Interviewer: The target is a bacterial NADPH-dependent 7-cyano-7-deazaguanine reductase: MDFTETPSADQLETFPNPKPGRDYSIEIICPEFTSVCPKTGQPDYGTIVFTYTPGEKCVELKSLKLYLQRFRNQGIFYEQVTNRLLDDFVEASQPVRCVVVSKWTPRGGISTNVTASYTAEQTRPG

The starting binder is a nanobody, numbered sequentially rather than by an antibody scheme: QVQLQESGGGSVQAGGSLTLSCAASGYEDEKGFEGWFRQAPGKENEGVAAIMLSDGGETYADSVKGRFTISRDNAKDTVYLRMNSLKPEDTAIYYCASVVFDTEDNTPNMYWGQGTQVTVSS

Backbone model:
Amino acid sequence: MDFTETPSADQLETFPNPKPGRDYSIEIICPEFTSVCPKTGQPDYGTIVFTYTPGEKCVELKSLKLYLQRFRNQGIFYEQVTNRLLDDFVEASQPVRCVVVSKWTPRGGISTNVTASYTAEQTRPG
Amino acid sequence: QVQLQESGGGSVQAGGSLTLSCAASGYEDEKGFEGWFRQAPGKENEGVAAIMLSDGGETYADSVKGRFTISRDNAKDTVYLRMNSLKPEDTAIYYCASVVFDTEDNTPNMYWGQGTQVTVSS
Repeated sequence: MDFTETPSADQLETFPNPKPGRDYSIEIICPEFTSVCPKTGQPDYGTIVFTYTPGEKCVELKSLKLYLQRFRNQGIFYEQVTNRLLDDFVEASQPVRCVVVSKWTPRGGISTNVTASYTAEQTRPG
Repeated sequence: QVQLQESGGGSVQAGGSLTLSCAASGYEDEKGFEGWFRQAPGKENEGVAAIMLSDGGETYADSVKGRFTISRDNAKDTVYLRMNSLKPEDTAIYYCASVVFDTEDNTPNMYWGQGTQVTVSS
């Protein structure tokens, strides 16, 4: 499989939230994530977990899988990729809240987890 | 528990070829990565090539692209590294490695073989 294009938020498809206004949470667990360390050129392996409360739209899972696969050859630090995934997910689905957690295989006996979060601004009625 | 056994190492002249094999056992799931790392004397361990078990996607270190090919025989649970156009700088202990994702907490875990020596003479 040849993934020559840069991953983009445009790849993420959405569908209407079946319960708008309900405060519920969706957890999407994405093992088999890989990217490239920009400093060493070595592969990084991890699990990405998206947890979000949808607004008007939910994220379609096949499109999410394909979006994540495009990172396979991207040189990107753990911190950069986790924030990028959050930004793209938020751009596509405009959730009420979203948290992205990434968990990475150890390097030199050290394990890294990165957490990035977003909360939409709310407008209070008068 | 995942167990990995490498074979196929040896000595070869520059420009030659070798194929490494890694027999795996103990997999409960078909999810994860299998691949090869190498360590030359006095150097850090470096990733060489990997294959994703679920879709067969391959990755390679820049230093080996076009020369090395990873492949997998799913019936035998065996991954291969075909190394062509070998150079003295490819001399290293080559380790088979597997990344398996814990189904309960999604932690990626790494398992290693014992290594096989590849020596490339000038």

Where do they meet?

Designer: On target strands carrying T34, Y45, T47 and K103, the loop with P31 and E32, and a helix bearing Q69 and R72. All structures and outcomes here are computed, not measured, so real binding may differ. Each round edits the parent, the best binder so far.

Interviewer: Take D55→A, in CDR2. The aspartate hydrogen-bonds to target Q69 and forms a salt bridge with R72.

Designer: That is a large predicted loss, and no reliable pose emerges. Alanine can make neither interaction, so the link to the helix probably matters.

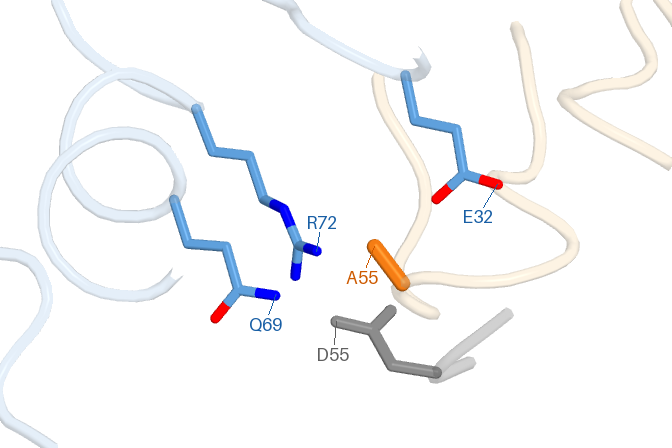
D55→A near target E32, Q69 and R72, with the old side chain gray, the new one orange and target residues blue. In every panel, a dashed line is a polar contact in that particular model; some don't hold up in repeat predictions, and the text doesn't count them.

Interviewer: What about F101→K, in CDR3? The ring rests against target P31, E32, G46 and T47.

Designer: It is predicted to be harmful, leaving the binder's placement uncertain. A long, charged side chain may suit this partly nonpolar patch poorly.

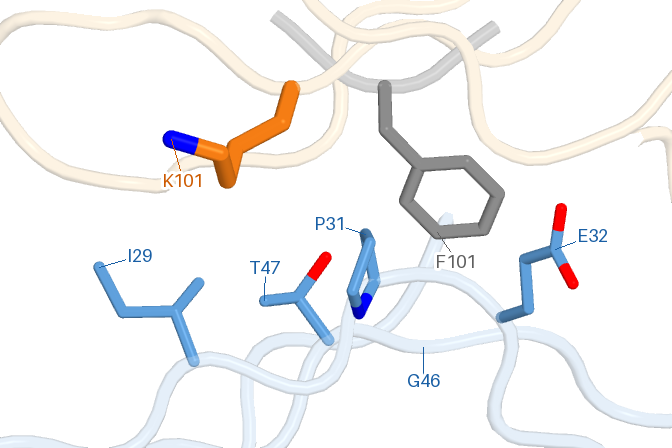
F101→K near target I29, P31, E32, G46 and T47.

Interviewer: And F33→L, in CDR1, where the binder's phenylalanine touches target E32, T34 and Y45?

Designer: The edit is predicted to be neutral, so the parent stays. Leucine keeps only Y45, while binder M52 reaches target T34 and S54 adds a backbone hydrogen bond to E32. Such gains may offset the losses.

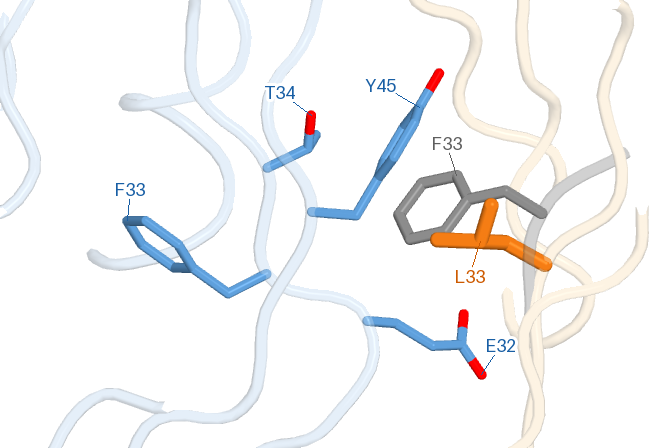
F33→L near target E32, F33, T34 and Y45.

Interviewer: Suppose F101→T replaces the ring lying on target P31, E32, G46 and T47.

Designer: A predicted gain, and the new parent. Threonine still packs against P31 and T47 and adds a hydrogen bond to T47. Its methyl and hydroxyl seem to match this mixed surface, although contacts also shift elsewhere, with binder F37 and T59 reaching target Y45.

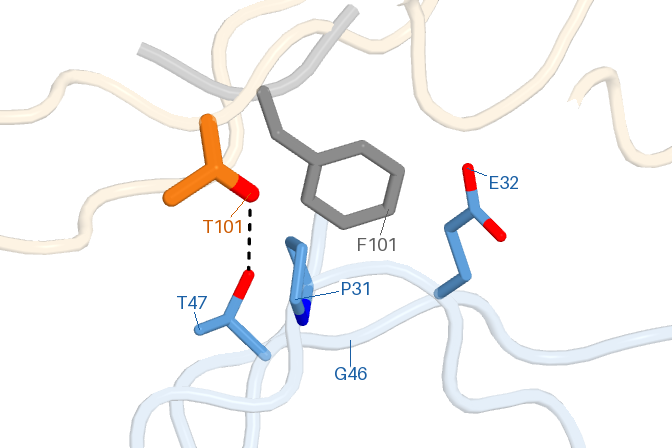
F101→T near target P31, E32, G46 and T47.

Interviewer: How does M52→Y fare? This CDR2 methionine now touches target E32 and R72.

Designer: It is predicted to stabilize the complex and is carried forward. Tyrosine keeps those partners and both packs against and hydrogen-bonds to target T34, probably because it offers a broad ring with a polar tip. Meanwhile, binder F33 loses touch with E32 and T34.

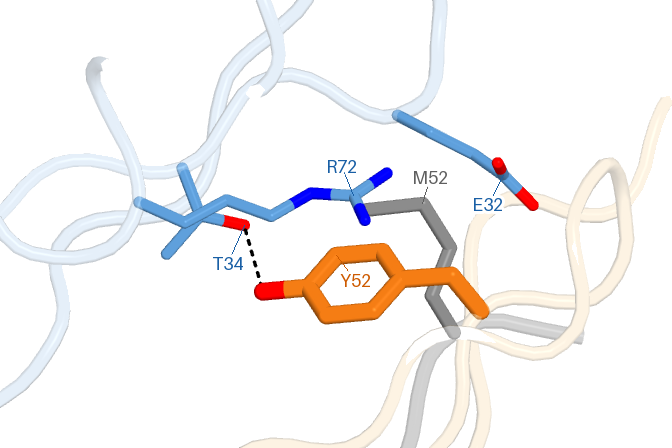
M52→Y near target E32, T34 and R72.

Interviewer: G57→S changes a CDR2 glycine that only grazes target R72.

Designer: That is predicted to be deleterious. Serine gains a hydrogen bond to R72, so the contacts don't explain it. Perhaps the loop needs glycine's backbone freedom.

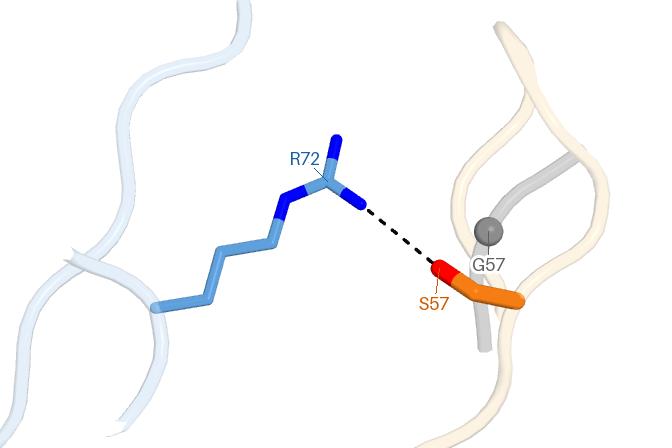
G57→S near target R72.

Interviewer: Consider D55→P. The aspartate holds target Q69 and R72, but also lies near the like-charged E32.

Designer: The edit is predicted to be severely damaging, with no dependable pose. Proline removes any repulsion, but it also gives up the bonds to the helix and constrains the loop, which apparently costs far more.

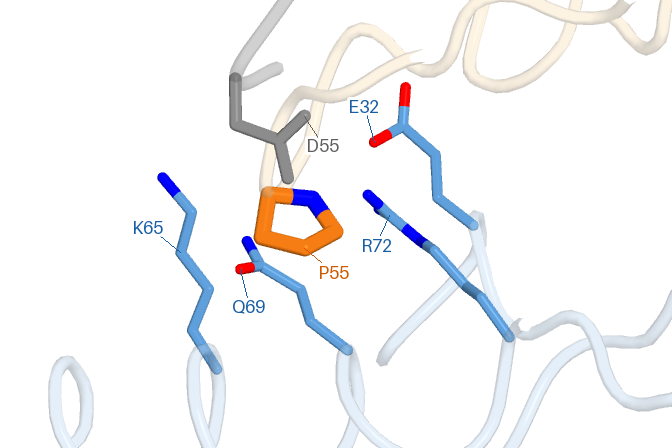
D55→P laid onto the parent's pose, near target E32, K65, Q69 and R72.

Interviewer: What of F33→Y, with the binder's ring now touching just target Y45?

Designer: A predicted loss. Tyrosine still meets Y45 and finds no new partner, so its hydroxyl may be unwelcome bulk or unsatisfied polarity.

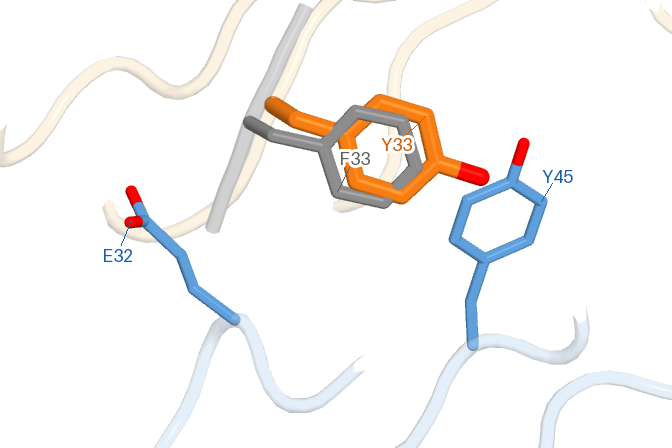
F33→Y near target E32 and Y45.

Interviewer: In CDR3, D105→Y changes a residue whose backbone hydrogen-bonds to target K103.

Designer: It is predicted to destabilize the complex. The backbone bond survives, and the contacts offer no clear cause. Losing a negative charge near that lysine is one possibility.

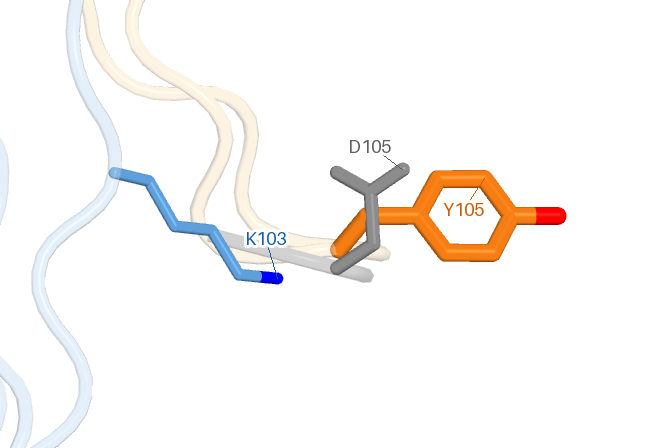
D105→Y near target K103.

Interviewer: And T101→D? The threonine packs against target P31 and T47 and hydrogen-bonds to T47.

Designer: This one is predicted to be very harmful. Aspartate keeps the hydrogen bond but loses the packing. Together with the lysine result, that suggests the spot favors nonpolar contact and dislikes either charge.

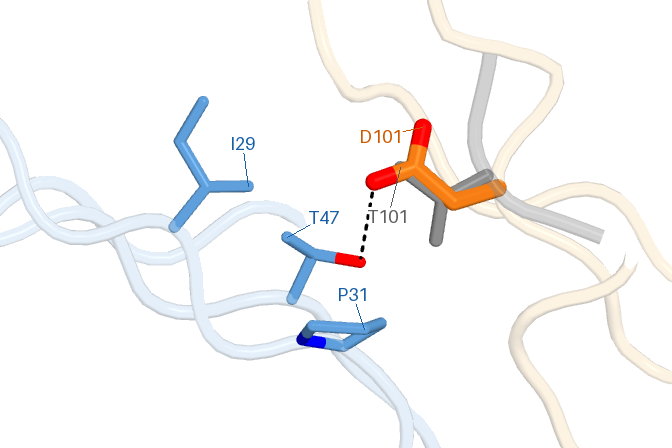
T101→D near target I29, P31 and T47.

Interviewer: Y52→N replaces the ring spanning target E32, T34 and R72, along with its hydrogen bond to T34.

Designer: The predicted loss is large, and the model cannot place the binder with confidence. Asparagine can form hydrogen bonds, but is probably too short to cover that surface.

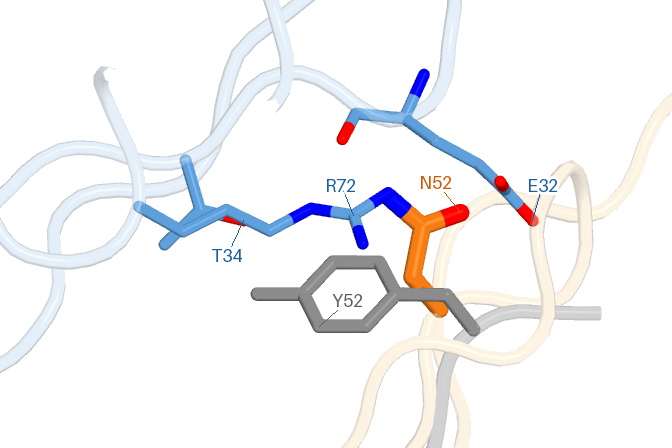
Y52→N laid onto the parent's pose, near target E32, T34 and R72.

Interviewer: How about S54→A? This CDR2 serine hydrogen-bonds to target E32 through both side chain and backbone.

Designer: It is predicted to be strongly deleterious. Alanine only brushes E32, and even the backbone bond disappears. The hydroxyl seems to hold the loop against the glutamate.

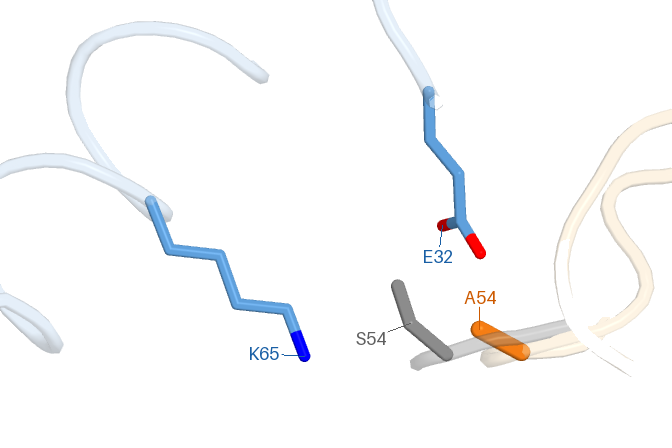
S54→A near target E32 and K65.

Interviewer: D55→H puts histidine in place of the aspartate bonded to target Q69 and R72.

Designer: A large predicted loss, without a trustworthy pose. Histidine is polar but cannot supply a negative charge for R72. Alanine and proline share that lack, so the salt bridge is the likely requirement.

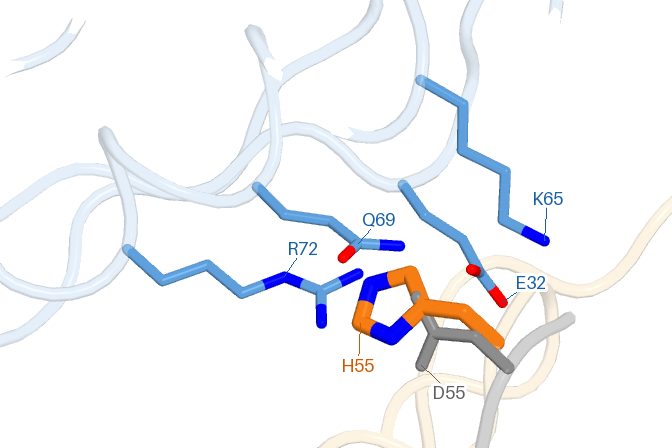
D55→H laid onto the parent's pose, near target E32, K65, Q69 and R72.

Interviewer: What happens with N106→P, where the CDR3 asparagine lies against target I29 and V49?

Designer: That is predicted to destabilize the complex greatly, and no clear pose remains. The neighbors are nonpolar, but proline may bend the backbone right beside binder D105's bond to target K103.

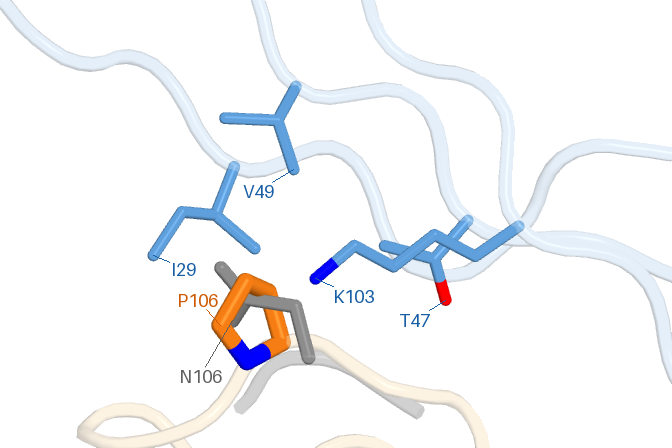
N106→P near target I29, T47, V49 and K103.

Interviewer: Take F33→L on the current parent, whose phenylalanine touches only target Y45.

Designer: Here it is predicted to be beneficial, and it joins T101 and Y52 in the parent. Leucine also touches only Y45, so the contacts don't explain the gain. With binder Y52 now covering target E32 and T34, a smaller neighbor may fit better. An edit that was neutral can matter once its surroundings change.

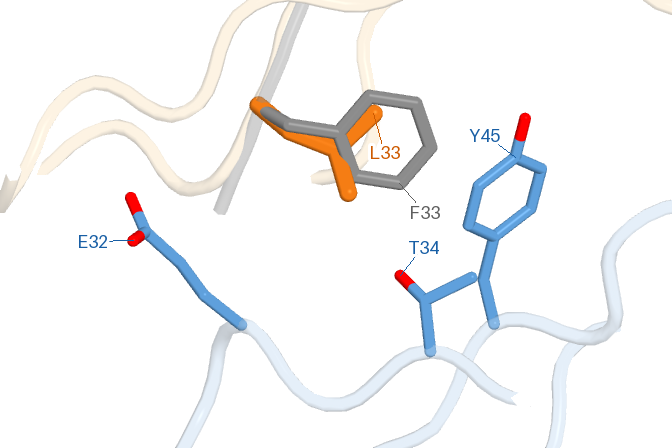
F33→L near target E32, T34 and Y45.

Interviewer: And Y52→H? The tyrosine contacts target E32, T34 and R72, with a hydrogen bond to T34.

Designer: It is predicted to be damaging. Histidine hydrogen-bonds to T34, R72 and the backbone of E32, yet stops packing against T34, and binder V99 and M110 lose target Y45. Close packing appears to be worth more here than extra hydrogen bonds.

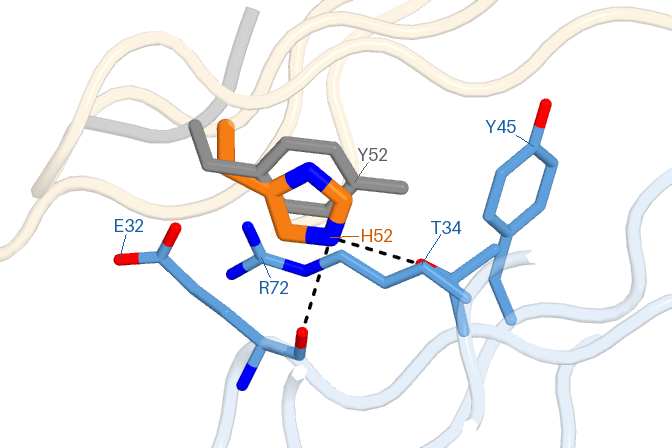
Y52→H near target E32, T34, Y45 and R72.

Interviewer: S54→Y swaps the serine bonded to target E32 for a larger hydroxyl-bearing residue.

Designer: The edit is predicted to be highly deleterious, and the pose becomes unreliable. Tyrosine's hydroxyl probably sits too far out to replace serine's, and the ring may crowd the site.

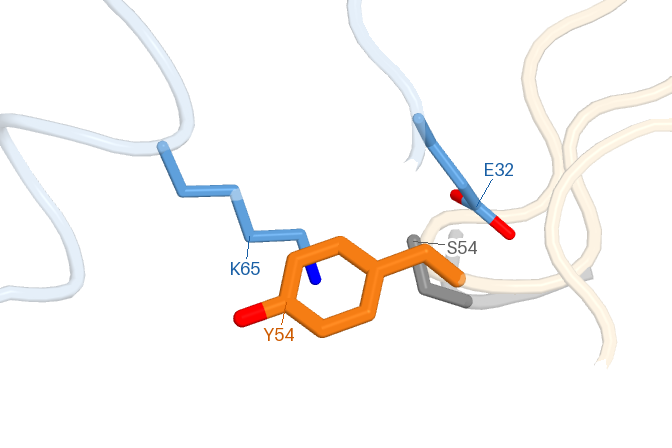
S54→Y laid onto the parent's pose, near target E32 and K65.

Interviewer: What about P108→Q? This CDR3 proline nestles against target G46, K103, W104 and T105.

Designer: A large predicted loss, with no convincing placement. The compact ring likely both fits those residues and shapes the loop, which flexible glutamine would do poorly.

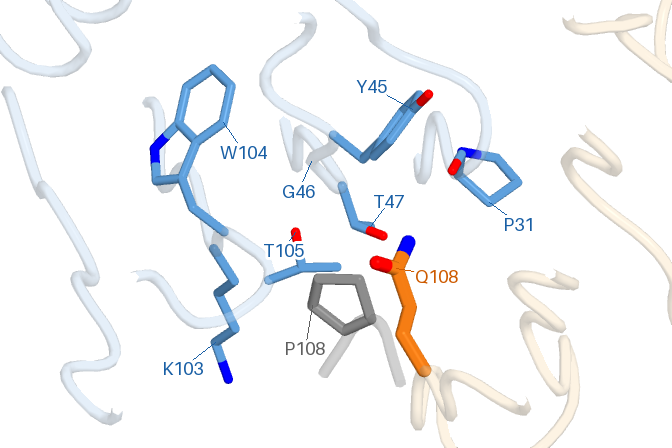
P108→Q near target P31, Y45, G46, T47, K103, W104 and T105.

Interviewer: Which design comes out best overall?

Designer: The one carrying F101→T, M52→Y and F33→L. It has a confidently modelled interface and a large predicted gain over the start: QVQLQESGGGSVQAGGSLTLSCAASGYEDEKGLEGWFRQAPGKENEGVAAIYLSDGGETYADSVKGRFTISRDNAKDTVYLRMNSLKPEDTAIYYCASVVTDTEDNTPNMYWGQGTQVTVSS

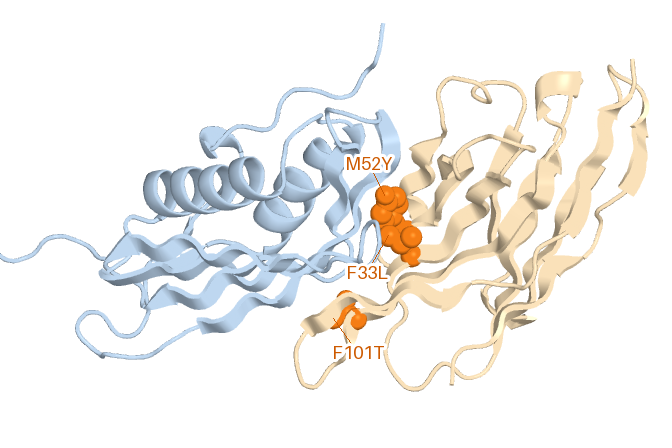
The final complex, with the target pale blue, the binder pale orange and side chains that differ from the start as orange spheres.

Interviewer: So what does this target want from a binder?

Designer: In CDR2, the predictions favor aspartate at 55 for target Q69 and R72, a small hydroxyl at 54 for E32, and tyrosine at 52 across E32, T34 and R72, with glycine kept at 57. Target Y45 takes nonpolar company from binder L33, F37, V99 and M110, with leucine preferred at 33 once T101 and Y52 are present. In CDR3, they favor small, uncharged threonine at 101 against target T47, with D105, N106 and P108 retained along the strands.

They disfavor losing the charge at binder position 55, adding charge at 101, shrinking 52, changing the serine at 54, placing tyrosine at 33 or 105, and either introducing proline at 106 or removing it at 108. An extra hydrogen bond alone is no assurance of a predicted gain.